Designing a minibinder against a DUF7222 domain

The site on this DUF7222 domain-containing protein from Ashivirus mixes acidic side chains with aromatic and other nonpolar ones, spread over helices and a loop. A binder must cover the greasy surfaces without stranding charges or backbone polar groups that would otherwise be in water. All structures and outcomes here are computed, and none has been tested in the laboratory.

Target sequence: MTDLYNALCDRFDDMDEIKDVAEYGCAAGVSGFIYSTELAEFFDKHEEEIEDELDALGYRFQDLVDTDEFYTMQEIKEKAVWVIVETFCHNKVDAAYDAA

Starting binder, 65 residues: PLSLEERLERVAEEFRREYGAEVGGRWDEVVARARRFVAERAPEEEAEKALETGLSLAYWEARRR

Computed backbone of the complex, before any changes:
Amino acid sequence: MTDLYNALCDRFDDMDEIKDVAEYGCAAGVSGFIYSTELAEFFDKHEEEIEDELDALGYRFQDLVDTDEFYTMQEIKEKAVWVIVETFCHNKVDAAYDAA
Amino acid sequence: PLSLEERLERVAEEFRREYGAEVGGRWDEVVARARRFVAERAPEEEAEKALETGLSLAYWEARRR
Repeated sequence: MTDLYNALCDRFDDMDEIKDVAEYGCAAGVSGFIYSTELAEFFDKHEEEIEDELDALGYRFQDLVDTDEFYTMQEIKEKAVWVIVETFCHNKVDAAYDAA
Repeated sequence: PLSLEERLERVAEEFRREYGAEVGGRWDEVVARARRFVAERAPEEEAEKALETGLSLAYWEARRR
């Protein structure tokens, strides 16, 4: 278990929102965190683990951005965390299904 | 008022202050890649944000070494 995984479990423990992210790619509470002023601290605290997780998923940071758009570092961090959270939510839904 | 080049230099300086320690001696490479990114893609009015994008991508690439 990683510090990142534990932080995700602590932060995202509402199964209805987890299911909404897994099915629709969004949920109000999840978006509220990701686009908040707290995101940069979360990313910086878990930076190495986030990099490792993206690498394991086959993502480079240039894969997170559109080639014709421009982004701040904050916006790139937001995209990285969205990929991590979506993956976490899908895994939670799969685990809940398997346990039923 | 600052010229475009002075504004771009400030963007790079602020980025270096925040992230430069992590790339150490590869900072010139990071800047060169970011400048090329801007030259290839950005109109003048978006050059500052484009430079931050280019710096961010080159930074992450440089860290993996």

The binder's third helix makes most of the starting contacts, with help from the first two helices and the loop that precedes it. Each mutant is compared with the parent sequence, meaning the best design up to that point. All substitutions are in the binder.

1. What happens when K49→Y and L57→H are made together in helix 3? Predicted binding is greatly reduced. In the parent sequence, K49 lies against the target's F70 and Y71 and forms a salt bridge with its E75, while L57 rests on the target's F61 and Q62. Tyrosine gives up the charge, and histidine brings a polar ring to a partly nonpolar contact. Either could be costly, but the mutant cannot be placed reliably on the target, so its contacts are unknown.

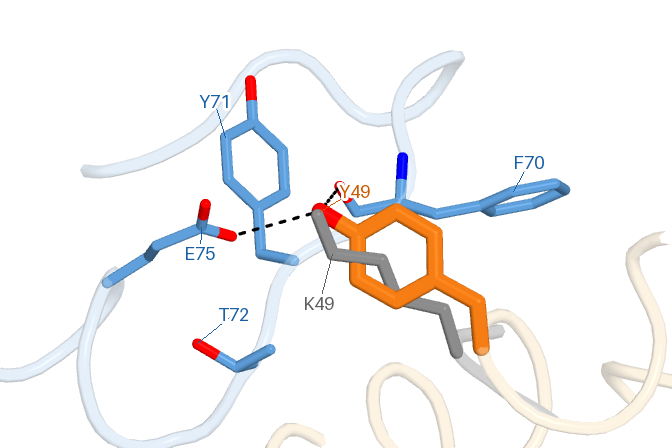
K49→Y beside target F70, Y71, T72 and E75, with the old side chain in gray, the new one in orange and the target's residues in blue. Dashes in these pictures mark polar contacts in a single prediction; the description keeps to bonds found in a majority of the models.

2. How does the binder fare with K49→I and E52→Y? It is predicted to bind far worse, again without a dependable placement. Isoleucine cannot keep the salt bridge to target E75. Binder E52, which lies against target T72 and hydrogen-bonds to the backbone of target M73, gives way to a bulky ring. Both mutants so far remove K49, but neither changes it alone, so the lysine's importance remains unproven.

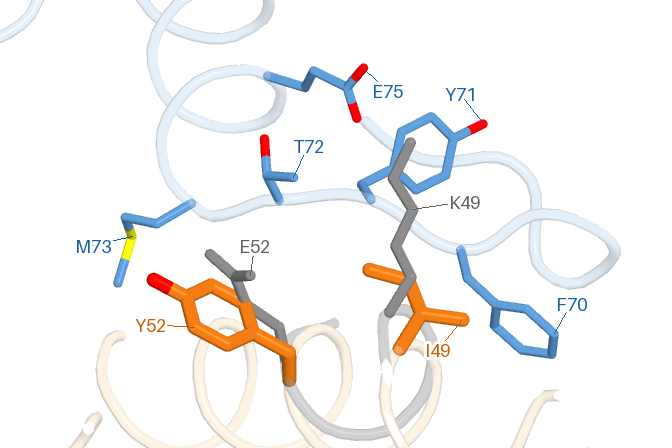
K49→I and E52→Y with target F70, Y71, T72, M73 and E75.

3. What does E61→W do, near the end of helix 3? The substitution is predicted to be neutral. The glutamate only grazes the target's Q62, and the tryptophan finds no lasting partner. A large nonpolar ring presumably offers little unless it has a surface to cover, and the parent sequence stays.

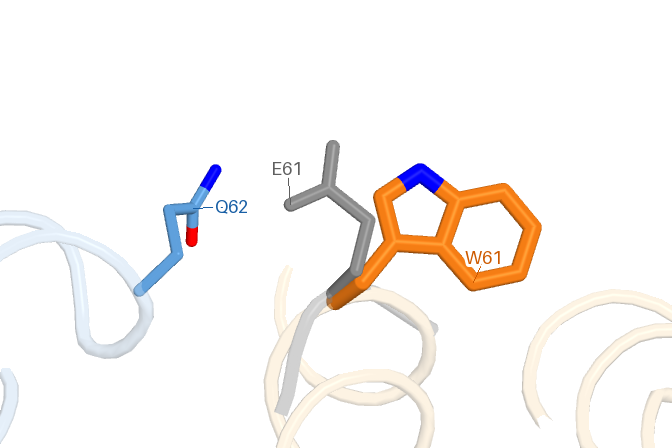
E61→W near target Q62.

4. Does R64→K, in the binder's tail, make a difference? Predicted binding is essentially unchanged. Arginine lies against the target's D55 and forms a salt bridge with it, and lysine keeps the bridge with less surface contact. Either positive side chain appears to serve, and R64 is retained.

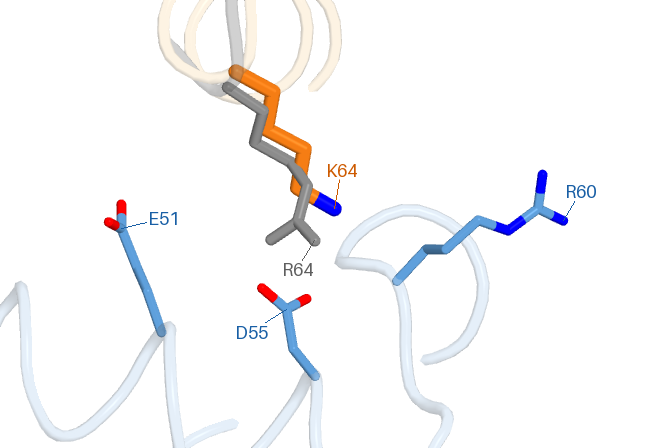
R64→K with target E51, D55 and R60.

5. What follows from S56→A, in the middle of helix 3? Predicted affinity rises. Both side chains touch the target's M73. Alanine favors a helix and spares a hydroxyl from sitting against the nonpolar methionine, which may explain the gain. Elsewhere, binder T53 loses its backbone-to-backbone hydrogen bond with target Y71, and binder R64 comes up against the like-charged target R60, yet the balance is favorable. This mutant becomes the parent sequence.

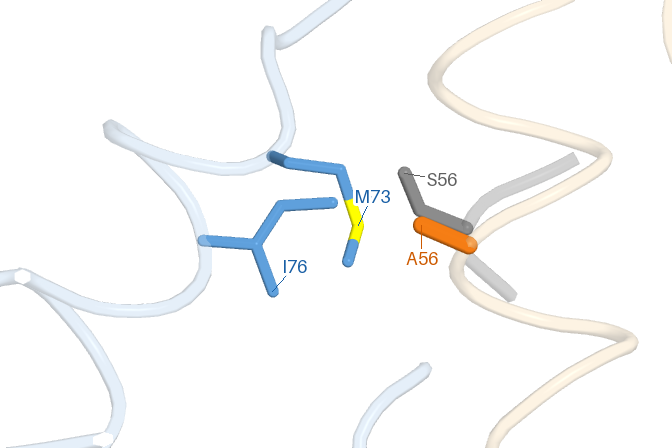
S56→A with target M73 and I76.

6. What is the effect of A42→S combined with A56→E? The pair is predicted to be strongly deleterious, and no trustworthy complex emerges. In the parent sequence, loop residue A42 touches the target's F70 and A56 touches its M73. Both substitutions put polar groups at nonpolar contacts. Burying a glutamate against methionine seems especially costly, although the two effects cannot be separated.

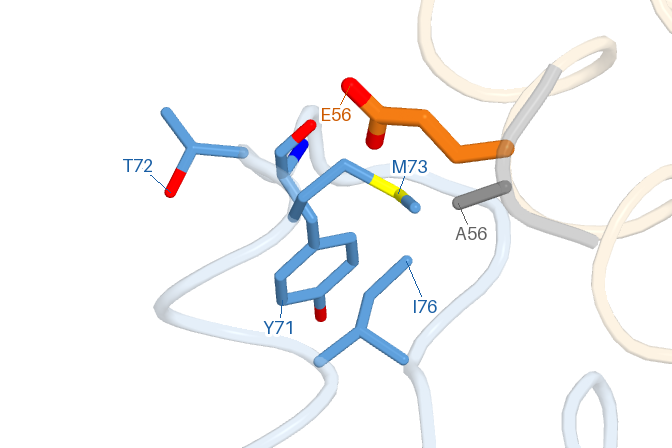
A56→E with target Y71, T72, M73 and I76.

7. Where do R63→N and R64→E leave the binder? Predicted affinity falls. R63 forms salt bridges with the target's E47 and E51, and R64 with its D55. In the mutant, N63 has no stable partner and E64 only brushes target F61. Binder W60 also loses its hydrogen bond to target E47. Binder T53 regains its backbone bond and L57 reaches target V65, but these gains apparently cannot offset the loss of positive charge facing an acidic surface.

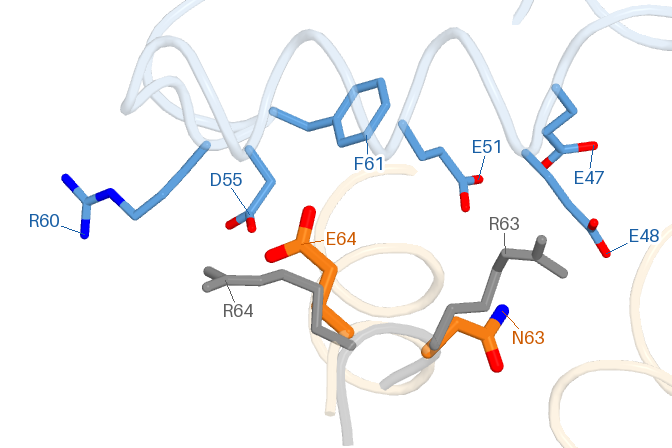
R63→N and R64→E with target E47, E48, E51, D55, R60 and F61.

8. How does A32→R in helix 2 affect the complex? Predicted affinity stays about level. Neither residue makes steady contact with the target, so the added charge is probably too distant to matter. The substitution is not kept.

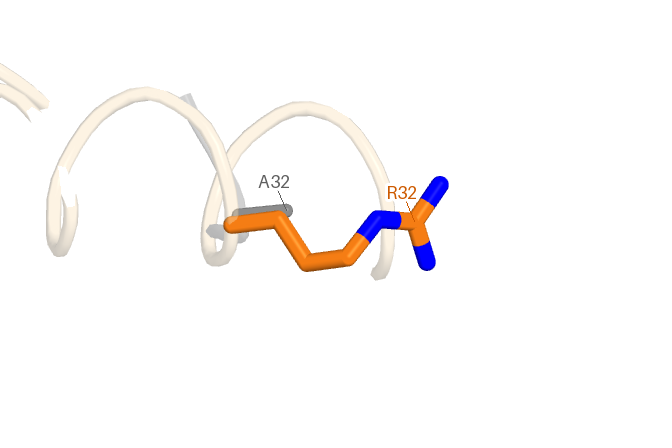
A32→R, with no target residue close enough to be drawn.

9. What comes of exchanging one isomer for another with L57→I? The mutant is predicted to bind worse. Leucine reaches both F61 and Q62 of the target, whereas isoleucine keeps only Q62. Binder R64 also moves away from target R60. Isoleucine branches nearer the backbone, which may keep it from the aromatic ring and suits a helix less well. Shape seems to count here as well as hydrophobicity.

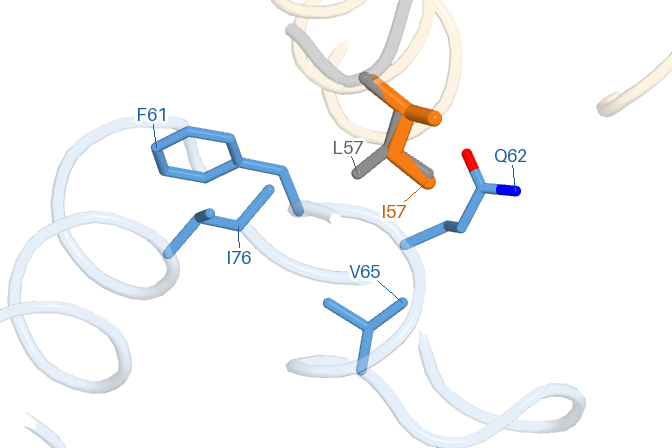
L57→I with target F61, Q62, V65 and I76.

10. What is the result of F15→W in helix 1? Predicted binding is sharply reduced. Both rings lie against the target's M73, so the contacts do not explain the drop. The larger indole might disturb the fit between the binder's own helices, but that is conjecture.

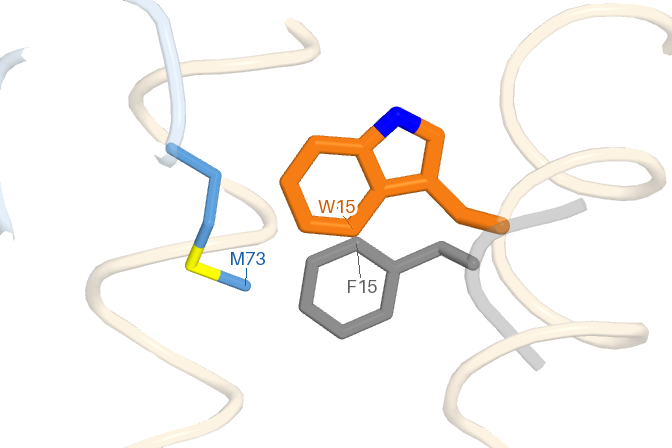
F15→W beside target M73.

11. How do E52→G and E61→Q compare with the parent sequence? Together they are predicted to be deleterious. Glycine loses E52's contact with target T72 and its hydrogen bond to the target M73 backbone, merely skimming target Y71. Binder E61 has a salt bridge with target R60 in the current parent sequence, which neutral glutamine cannot keep. Binder K49 trades its bridge to target E75 for a hydrogen bond to the target F70 backbone. Lost polar contacts and glycine's tendency to loosen helices could both contribute.

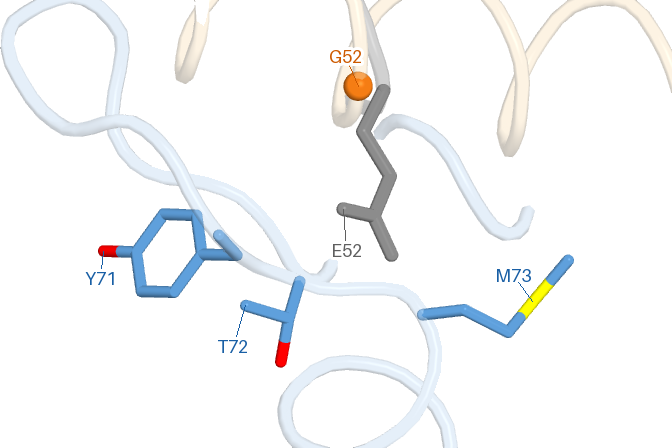
E52→G with target Y71, T72 and M73.

12. What happens with E52→N and Y59→K in helix 3? The binder is predicted to bind much worse. K59 forms salt bridges with target E47 and E51, where tyrosine had only a glancing contact with E47. N52 touches target M73 but hydrogen-bonds to the backbone of target Y71 instead. Meanwhile binder F15 and A56 lose M73, L57 loses target Q62, and binder E22 sits near the like charges of target E47 and E51. The new salt bridges seem unable to pay for a shifted, less well packed interface.

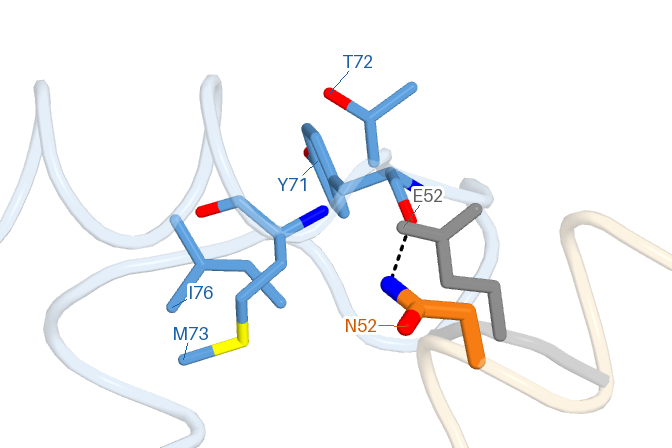
E52→N with target Y71, T72, M73 and I76.

13. What do R41→N in helix 2 and W60→F in helix 3 do together? Predicted binding is improved. Position 41 touches target F70 with either side chain. W60 lies among the target's F43, F61, M73, I76 and K77 and hydrogen-bonds to its E47 and E51. Phenylalanine gives up those bonds but keeps F43, F61 and M73, while binder L57 gains target V65 and Y59 forms a hydrogen bond to target E47. The smaller ring may let the helix settle more closely, though neither substitution is tested alone. Both enter the parent sequence.

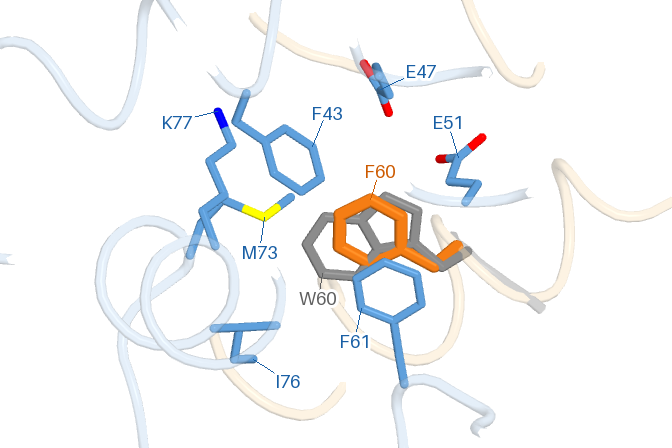
W60→F among target F43, E47, E51, F61, M73, I76 and K77.

14. What is the outcome of E22→R in helix 1 with A42→F in the loop? The combination is predicted to be beneficial. E22 has no steady contact, whereas arginine forms salt bridges with the target's D44 and E47. A42 touches only target F70, whereas phenylalanine extends along target T67, D68, E69 and F70. Around it, binder F37 moves from F70 to T67, N41 leaves F70 and K49 leaves target Y71, while T53 gains packing against Y71 and Y19 against target K77. Charge pairing and fuller coverage of the loop are both plausible causes, and both substitutions are carried forward.

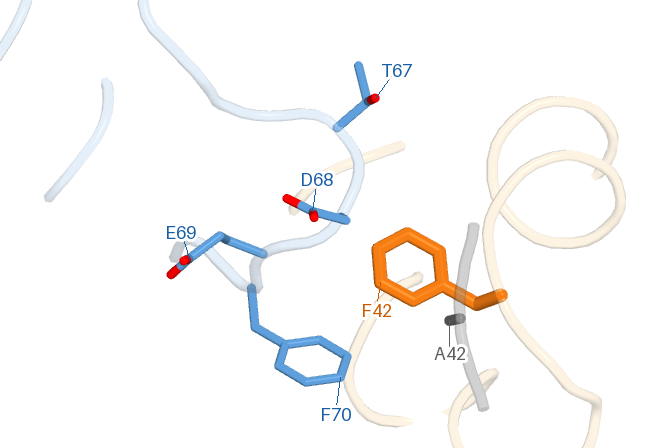
A42→F with target T67, D68, E69 and F70.

15. What does E52→F do on its own? Predicted affinity falls steeply. The ring still touches target T72 but cannot hydrogen-bond to the target M73 backbone. Binder Y19 also loses its hold on target K77, and T53 its backbone-to-backbone bond with target Y71. This single substitution suggests that glutamate's polar contact helps hold the interface in register, consistent with the poor predictions for the mutants carrying tyrosine, glycine or asparagine here.

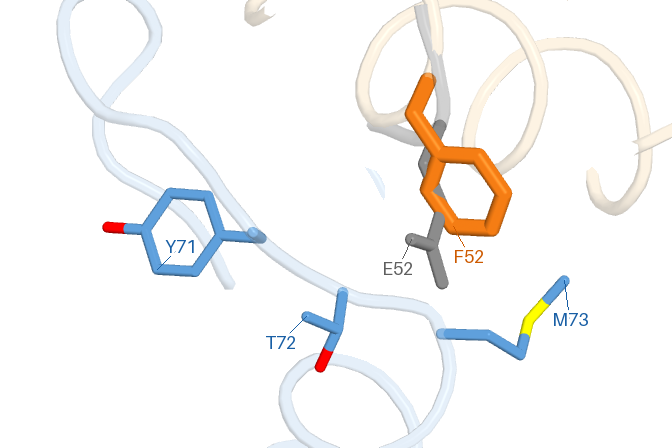
E52→F with target Y71, T72 and M73.

16. How does the binder respond to R22→K and T53→R? It is predicted to bind far worse, and its position on the target becomes uncertain. Lysine preserves the charge with which R22 engages target D44 and E47. T53 sits close against target Y71 and hydrogen-bonds to its backbone, where a long, charged arginine may not fit. That makes T53→R the likelier cause, though it is not isolated.

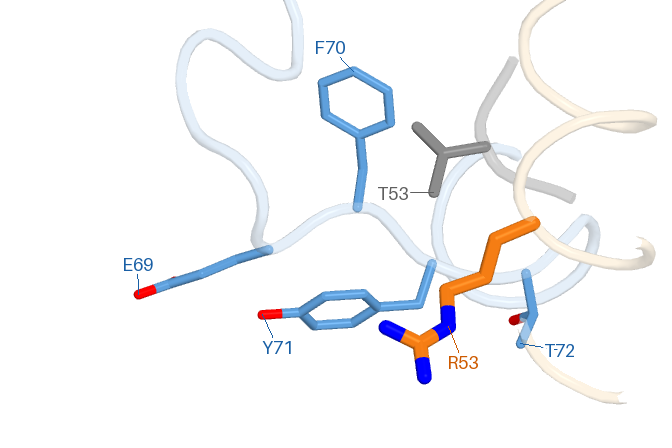
T53→R with target E69, F70, Y71 and T72.

17. What is the effect of A50→I in helix 3? Predicted binding is greatly reduced. Both residues touch the target's F70, but the surroundings rearrange. Binder F42 loses target D68 and E69, F37 returns from target T67 to F70, and N41 and K49 resume their earlier contacts with the target loop. The extra bulk probably displaces that loop from the fit seen in the parent sequence.

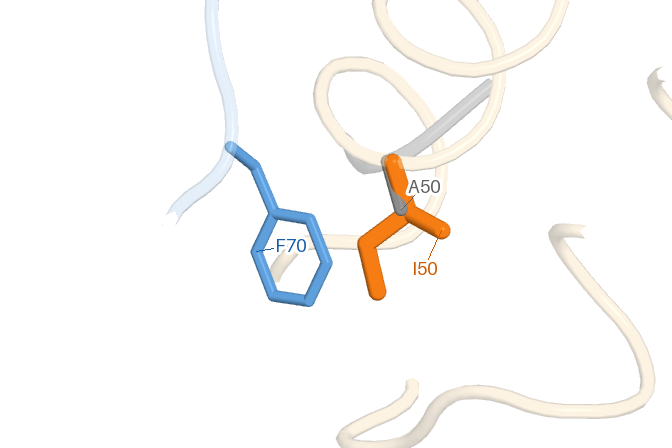
A50→I beside target F70.

The best design overall is mutant 14, which carries E22→R, R41→N, A42→F, S56→A and W60→F. It is predicted to bind far better than the starting binder, and its interface is modelled with confidence.

Final binder: PLSLEERLERVAEEFRREYGARVGGRWDEVVARARRFVAENFPEEEAEKALETGLALAYFEARRR

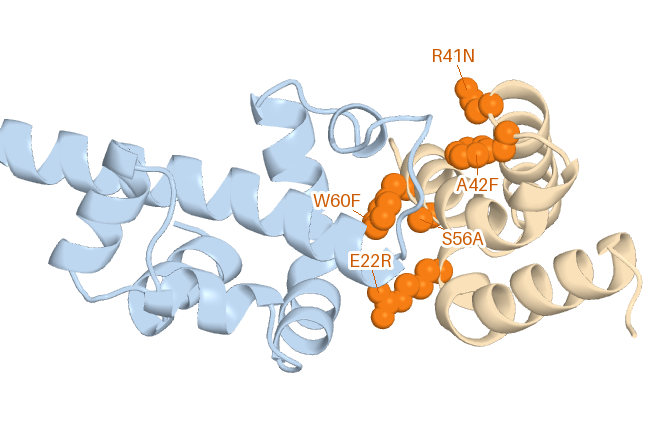
The whole final complex, with the target in pale blue, the binder in pale orange and the side chains that differ from the start as orange spheres.

The predictions favor a binder that covers the target's F43, F61 and M73 with nonpolar side chains of the right size: phenylalanine at binder position 15, alanine at 56, leucine at 57 and, on the evidence of a paired substitution, phenylalanine at 60. Along the target's T67–M73 stretch, they favor a small residue at binder position 50, glutamate at 52 and threonine at 53 for backbone hydrogen bonds, and probably an aromatic ring at 42. The target's acidic D44, E47, E51 and D55 appear best met by positive side chains at binder positions 22, 63 and 64, with lysine serving about as well as arginine at 64.

The predictions argue against extra bulk at binder positions 15 and 50, isoleucine at 57 and replacement of E52. Less certainly, they disfavor a charge at 53 or 56, loss of K49 and loss of the positive charges at 63 and 64. Added charge or bulk that does not reach the target brings no predicted benefit.